The starting design was an 89-residue minibinder that laid two helices against a mostly helical patch on its target, an EthD domain-containing protein from Alphaproteobacteria. All structures and binding outcomes here were computed, and none was measured in an assay.

Target sequence: MPAAFFIVRATVTDPAKRAAFDAWYSREHVPDAVKSFGATRAWRYWSLTEPSLHHAMYQFPDQDALDRAMSGPHLDRLIADFNRDWPDETRTREMLVLAEEFVP

Starting design: MYKVTEKQKEALKEIVEVIAELGTDGVPSEGLQIVLRSMFRRHFPKATKEDLEEVVFEALVEAAKELGYDLKISLKDGKFEVSIKPLPQ

This is the structural model for those sequences.
Amino acid sequence: MPAAFFIVRATVTDPAKRAAFDAWYSREHVPDAVKSFGATRAWRYWSLTEPSLHHAMYQFPDQDALDRAMSGPHLDRLIADFNRDWPDETRTREMLVLAEEFVP
Amino acid sequence: MYKVTEKQKEALKEIVEVIAELGTDGVPSEGLQIVLRSMFRRHFPKATKEDLEEVVFEALVEAAKELGYDLKISLKDGKFEVSIKPLPQ
Repeated sequence: MPAAFFIVRATVTDPAKRAAFDAWYSREHVPDAVKSFGATRAWRYWSLTEPSLHHAMYQFPDQDALDRAMSGPHLDRLIADFNRDWPDETRTREMLVLAEEFVP
Repeated sequence: MYKVTEKQKEALKEIVEVIAELGTDGVPSEGLQIVLRSMFRRHFPKATKEDLEEVVFEALVEAAKELGYDLKISLKDGKFEVSIKPLPQ
């Protein structure tokens, strides 16, 4: 079964907040989300073309694991935690299934 | 009496590192306030305000000394007031 991914994109419009947002996501939010979702790996990115844009990406063994994580109680809690701490920062979400992995 | 666990002591070292990384000269930025609130809430969920001020902050100052920092911290009107600088050699 192919790997599946959950992506959260956050917009941090105020540049003065980005260093703290970066630290919070790294030290608080990603560790909690990985543990709570049962993700196998995670990555974080700052966009090179849209400096306000942050991505978090969580990998799951397959779509069933992703679906269980998204339908469980932890997603709503993690959203509430984000909204409490970062009320001005908006987000979009995406779910992906791996179509192909090319290793050169 | 509130007691700081070994796991919580490791979290205090992380908190010192965040304060040192983001920096402050007294009243932390809005972002640092958010990070500190989040970290204290997660790692010390049962600590009252008095537990933080009387026990946890003292442990934070000691963790900072172990990492080579002179850290001062207090709560004023629900906000952290924090300063940090390297200890002299």

On the binder's first helix, Glu17 and Glu21 formed salt bridges with target Arg27, Val18 rested against that arginine, and Leu22 covered target Ala19 and Ala20. On the second, Ile34 lay against target Asp85 and Trp86, and Val35 against target Ala20 and Trp24. Binder Ser38, Met39 and Arg42 gathered around target Glu28, while binder Glu30 and Arg41 paired with target Lys17 and Asp85, respectively.

## Candidate 1

Mutating binder lysine 3 to glutamate, glycine 31 to alanine and leucine 32 to isoleucine left the predicted stability of the complex essentially unchanged. Ala31 gained contact with target Lys17 and Trp86, but binder Glu30 lost its salt bridge to that lysine, so the effects may have cancelled. Glu3 made no lasting contact, and position 32 still only grazed the target. The starting design was kept.

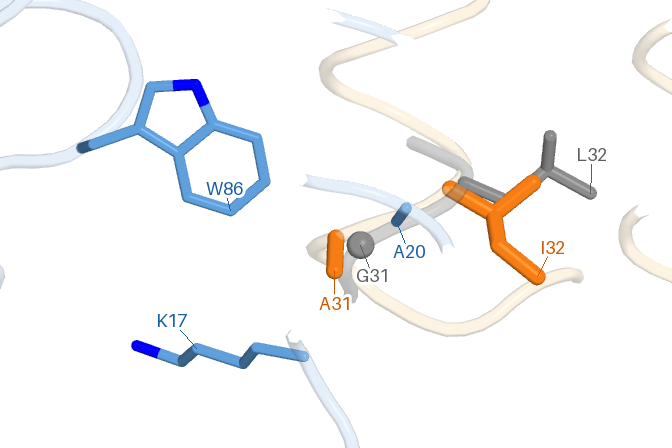
Glycine 31 to alanine and leucine 32 to isoleucine near target Lys17, Ala20 and Trp86, with old side chains gray, new ones orange and target residues blue. Here and below, any dashes link polar atoms that lie close in one sampled model; some don't hold up in repeat predictions, and the text doesn't count them.

## Candidate 2

Aspartate 25 to glutamine, glycine 31 to alanine and glutamine 33 to asparagine were together predicted to stabilize the complex greatly. Gln25 and Ala31 only brushed target Ala19 and Ala20, and Asn33 had no regular partner. Elsewhere, binder Pro28 settled against target Ala16, and binder Glu30 lost its salt bridge. Alanine favors helices more than glycine does and may have steadied the second helix, though no mutation can be credited alone. This became the best design so far, carrying all three forward.

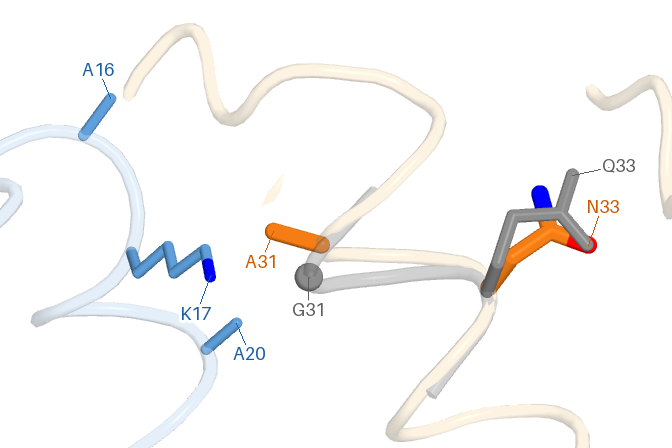
Glycine 31 to alanine and glutamine 33 to asparagine, with target Ala16, Lys17 and Ala20.

## Candidate 3

With valine 27 to tyrosine and arginine 41 to serine, the prediction was a strongly destabilized complex. No reliable binding arrangement emerged. Loop residue Val27 had skimmed target Ala16, Ala19 and Ala20, where a large ring may not fit, and serine could not replace Arg41's salt bridge to target Asp85.

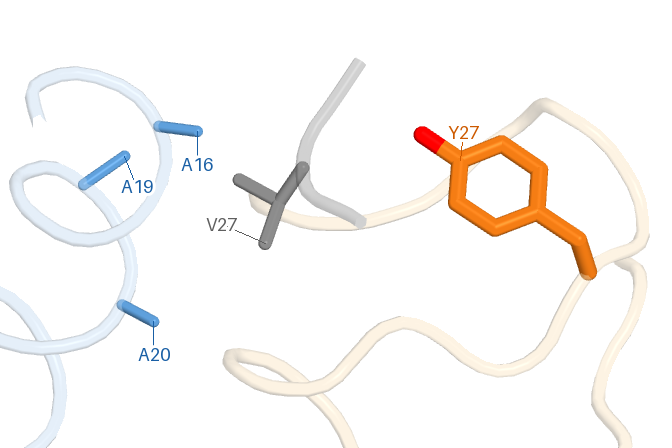
Valine 27 to tyrosine, overlaid on the earlier design's pose beside target Ala16, Ala19 and Ala20.

## Candidate 4

Glutamate 17 to methionine, alanine 31 to leucine and serine 38 to threonine were predicted to destabilize the complex severely. The binder could not be placed with confidence, leaving only the old contacts as clues. Methionine removed a charge that had paired with target Arg27, and threonine's extra methyl may have crowded the spot where Ser38 hydrogen-bonded to target Trp24 and Glu28.

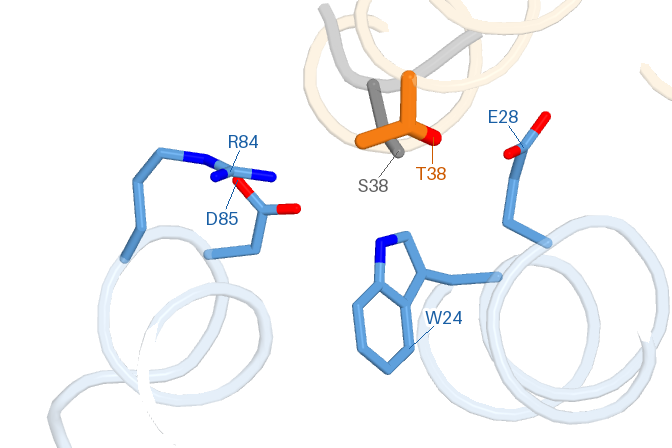
Serine 38 to threonine, with target Trp24, Glu28, Arg84 and Asp85.

## Candidate 5

Changing methionine 39 to alanine and lysine 49 to serine brought a large predicted destabilization. Met39 had lain against target Arg27 and Glu28, whereas alanine scarcely reached the glutamate. Binder Val35, Ser38 and Arg42 lost contacts too. Position 49, on the third helix, had no lasting target contact either way, so the likelier cause was losing a methionine that supported its neighbors.

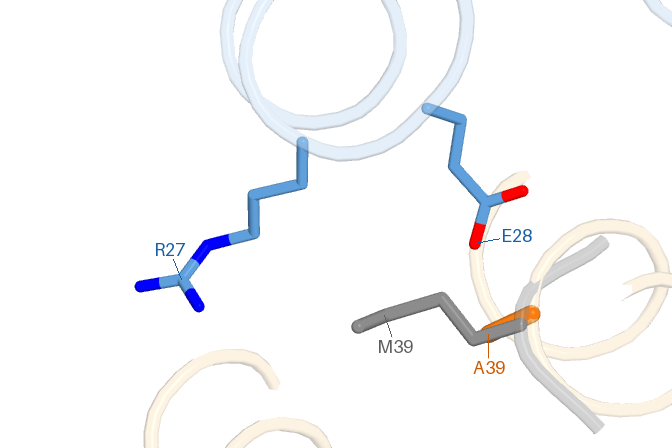
Methionine 39 to alanine beside target Arg27 and Glu28.

## Candidate 6

Alanine 31 to leucine came paired with valine 35 to serine, and the pair was predicted to destabilize the complex sharply. Its geometry became uncertain. Val35 had covered target Ala20 and Trp24, a nonpolar surface poorly suited to serine, although leucine's bulk could also have contributed.

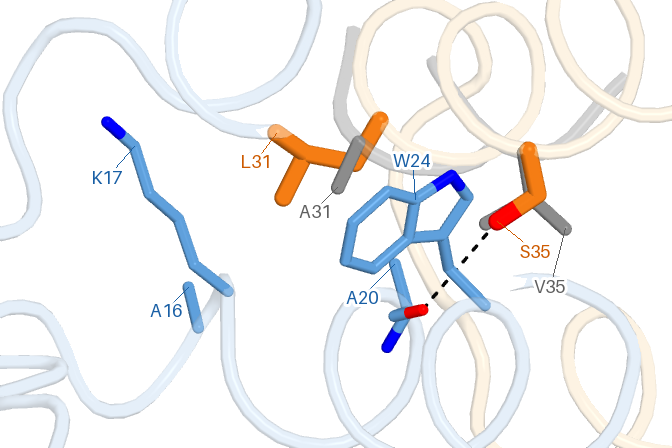
Valine 35 to serine and alanine 31 to leucine, with target Ala16, Lys17, Ala20 and Trp24.

## Candidate 7

On the first helix, glutamate 14 to aspartate, valine 18 to alanine and leucine 22 to histidine greatly destabilized the modelled complex. There was no dependable pose to inspect. Glu14 and Val18 had both leaned on target Arg27, and shorter side chains probably reached it less well. Histidine also put a polar ring where Leu22 had covered target Ala19, Ala20 and Ala23.

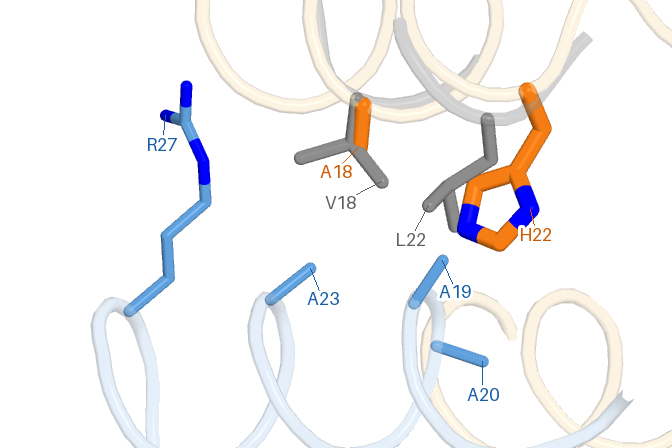
Leucine 22 to histidine and valine 18 to alanine, overlaid on the earlier pose with target Ala19, Ala20, Ala23 and Arg27.

## Candidate 8

Valine 18 to threonine, glutamate 21 to lysine and glutamine 25 to leucine were predicted to destabilize the complex. Thr18 traded packing against target Arg27 for a hydrogen bond, while Lys21 and Leu25 only grazed target Asp22 and Ala19. A new hydrogen bond need not repay lost packing, and lysine's positive charge may have been unwelcome near the arginine.

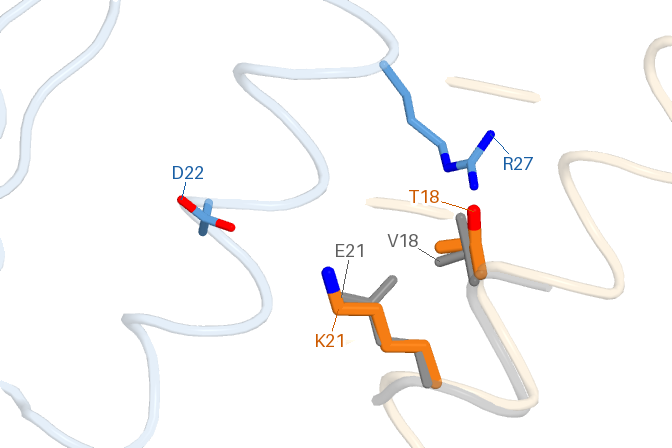
Valine 18 to threonine and glutamate 21 to lysine near target Asp22 and Arg27.

## Candidate 9

This candidate combined threonine 24 to valine, glutamine 25 to aspartate and alanine 31 to glycine, and was predicted to destabilize the complex markedly. Neither Val24 nor Asp25 held a target contact, Gly31 made only glancing ones, and binder Pro28 came off target Ala16. Two mutations reversed changes from candidate 2, suggesting that Gln25, Ala31 or both helped seat the loop.

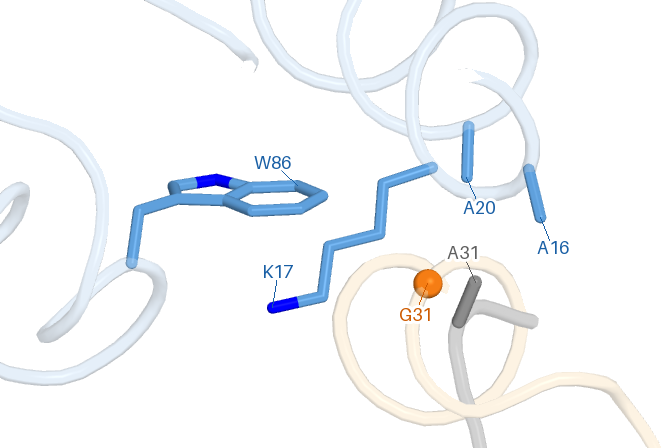
Alanine 31 to glycine, with target Ala16, Lys17, Ala20 and Trp86.

## Candidate 10

For glutamate 14 to aspartate, glutamate 21 to methionine and alanine 31 to lysine, the computed destabilization was large. Lys31 pressed against target Lys17, a likely source of repulsion. Asp14 kept the salt bridge to target Arg27 but lost the packing, and Met21 merely brushed target Ala23. The binder's Pro28 contact and Arg41 salt bridge also disappeared.

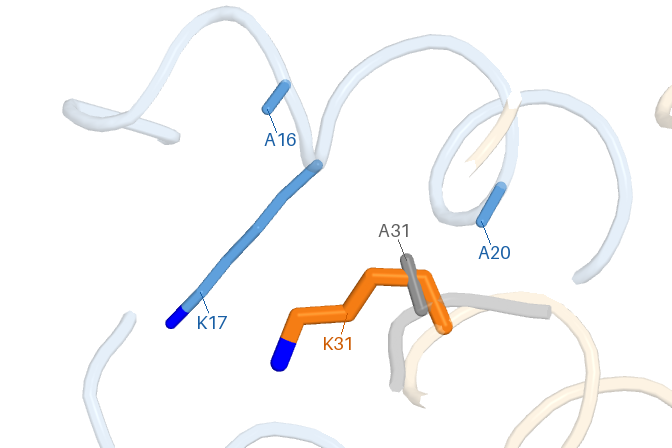
Alanine 31 to lysine beside target Ala16, Lys17 and Ala20.

## Candidate 11

Mutating valine 18 to serine and arginine 42 to histidine was predicted to destabilize the complex. Ser18 hydrogen-bonded to target Arg27 instead of packing against it. His42 still met target Glu28, but without arginine's salt bridge or its bond to the backbone of target Arg27. Binder Glu14 and Val35 also lost contacts, so the new hydrogen bonds apparently fell short of compensating.

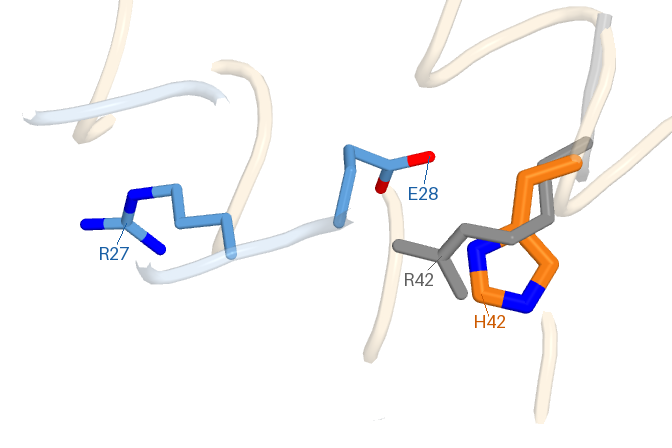
Arginine 42 to histidine, with target Arg27 and Glu28.

## Candidate 12

Glutamate 17 to asparagine, proline 28 to phenylalanine and arginine 41 to lysine gave a far less stable predicted complex. Its arrangement was unresolved. Possible causes included losing Glu17's charge beside target Arg27, replacing the compact proline against target Ala16, and shortening the reach toward target Asp85.

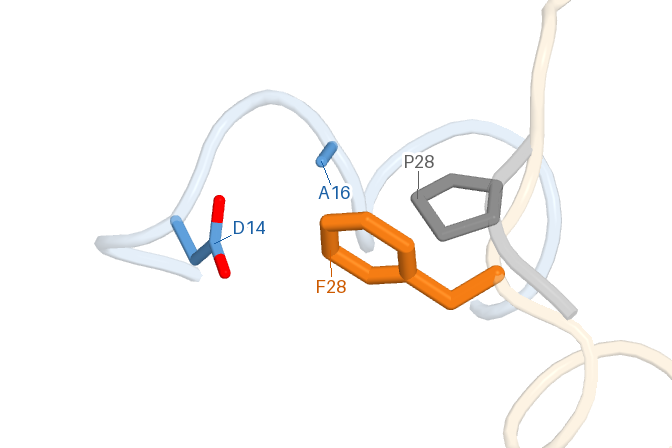
Proline 28 to phenylalanine near target Asp14 and Ala16.

## Candidate 13

Together, alanine 31 to aspartate, serine 38 to alanine and methionine 39 to alanine were predicted to destabilize the complex. Both new alanines touched target Glu28, but Ser38's hydrogen bonds and Met39's contact with target Arg27 were gone. Asp31 only skimmed the target, and binder Glu14, Pro28 and Arg41 lost interactions. The contacts did not explain why this cost less than candidate 5, which also carried Ala39.

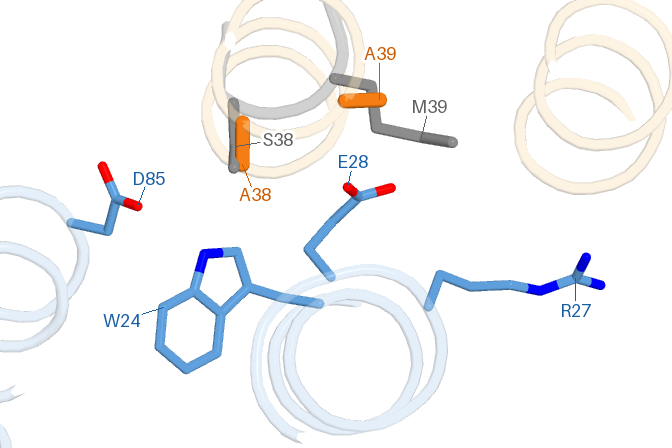
Serine 38 to alanine and methionine 39 to alanine, with target Trp24, Arg27, Glu28 and Asp85.

## Candidate 14

Glutamate 17 to aspartate, leucine 22 to serine and methionine 39 to threonine heavily destabilized the computed complex. No trustworthy placement was found. All three shortened interface side chains, plausibly uncovering the target's alanine patch and loosening the fit around its Arg27 and Glu28.

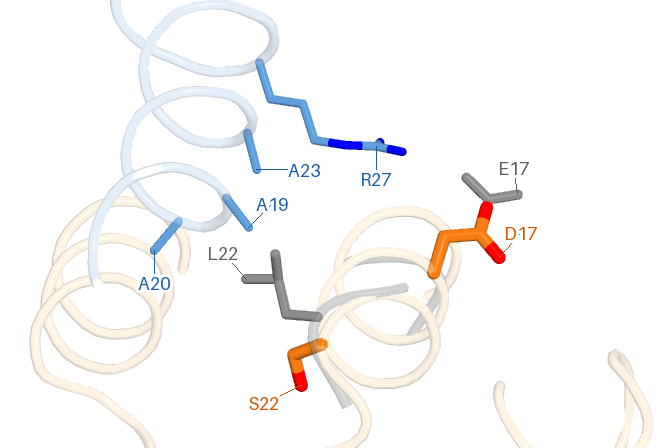
Leucine 22 to serine and glutamate 17 to aspartate, overlaid on the earlier pose with target Ala19, Ala20, Ala23 and Arg27.

## Candidate 15

Changing arginine 41 to lysine and arginine 42 to valine was predicted to destabilize the complex greatly. The binder's position was left in doubt. Valine could reproduce neither Arg42's salt bridge to target Glu28 nor its hydrogen bond to the target backbone. Lys41 kept its charge, and its share of the loss was unclear.

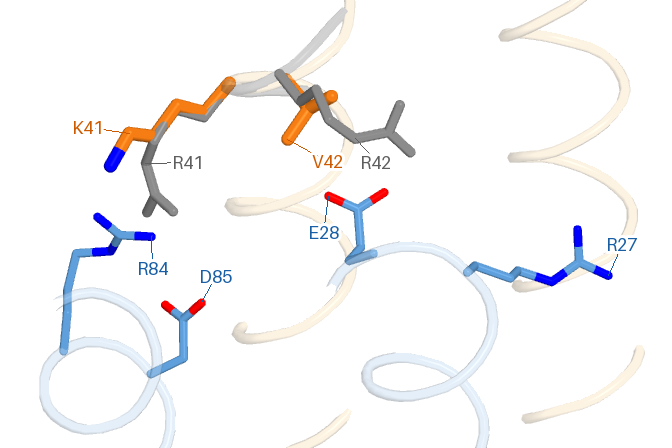
Arginine 41 to lysine and arginine 42 to valine, overlaid on the earlier pose with target Arg27, Glu28, Arg84 and Asp85.

## Candidate 16

Valine 16 to alanine and leucine 32 to isoleucine were predicted to stabilize the complex. These positions, on the binder's first and second helices, had no persistent target contact before or after, so contacts did not explain the gain. A subtle change within the binder was one possibility. Both mutations were kept, making this the best design so far.

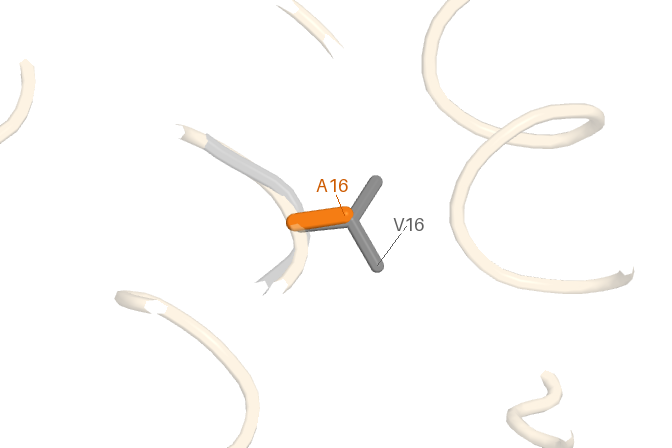
Valine 16 to alanine in the binder, with no target residue close enough to draw.

## Candidate 17

With methionine 39 to phenylalanine and arginine 41 to methionine, the complex was predicted to be strongly destabilized. Phe39 touched target Glu28 but no longer Arg27, and Met41 lay against target Arg84 without bridging to target Asp85. Binder Glu17, Val35 and Ser38 lost interactions, and binder Arg37 approached the like-charged target Arg84. The rigid ring, the missing charge or both may have shifted the interface.

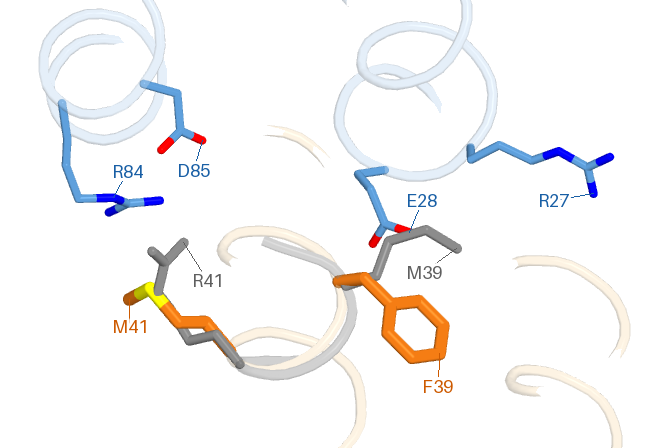
Arginine 41 to methionine and methionine 39 to phenylalanine, with target Arg27, Glu28, Arg84 and Asp85.

## The resulting design

The best design overall was candidate 16, which differed from the start by Ala16, Gln25, Ala31, Ile32 and Asn33. Its interface was modelled with confidence, and its complex was predicted to be far more stable than the original.

Final design: MYKVTEKQKEALKEIAEVIAELGTQGVPSEAINIVLRSMFRRHFPKATKEDLEEVVFEALVEAAKELGYDLKISLKDGKFEVSIKPLPQ

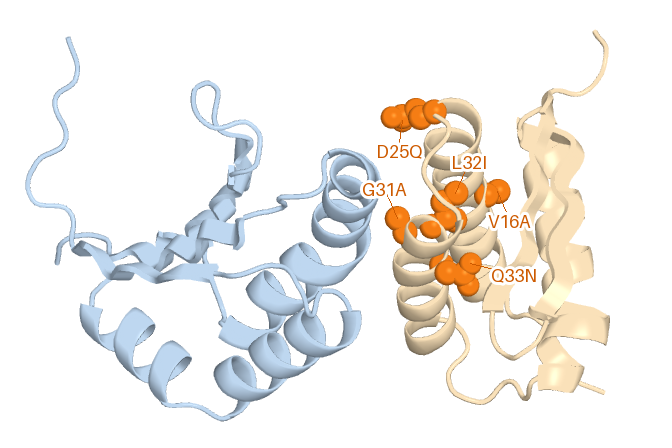
The whole final complex, with the target pale blue, the binder pale orange and side chains that differ from the start as orange spheres.

The gains came from outside the main contacts, and because mutations arrived in groups, preferences at single positions remain inferences. On the binder's first helix, the predictions favored glutamates at 14, 17 and 21 plus nonpolar Val18 around target Arg27, with Leu22 over the target's alanine patch. In the loop, they favored Pro28 against target Ala16.

On the second helix, they favored a small alanine at 31, hydrophobic Ile34 and Val35 against target Trp86 and Trp24, and a serine at 38 to hydrogen-bond with target Trp24 and Glu28. A long, flexible Met39 and arginines at 41 and 42, paired with target Asp85 and Glu28, completed that face. The predictions went against candidates that shrank the nonpolar contacts or made them polar, removed either arginine, placed leucine or a charge at 31, or introduced aromatic rings at binder positions 27, 28 or 39.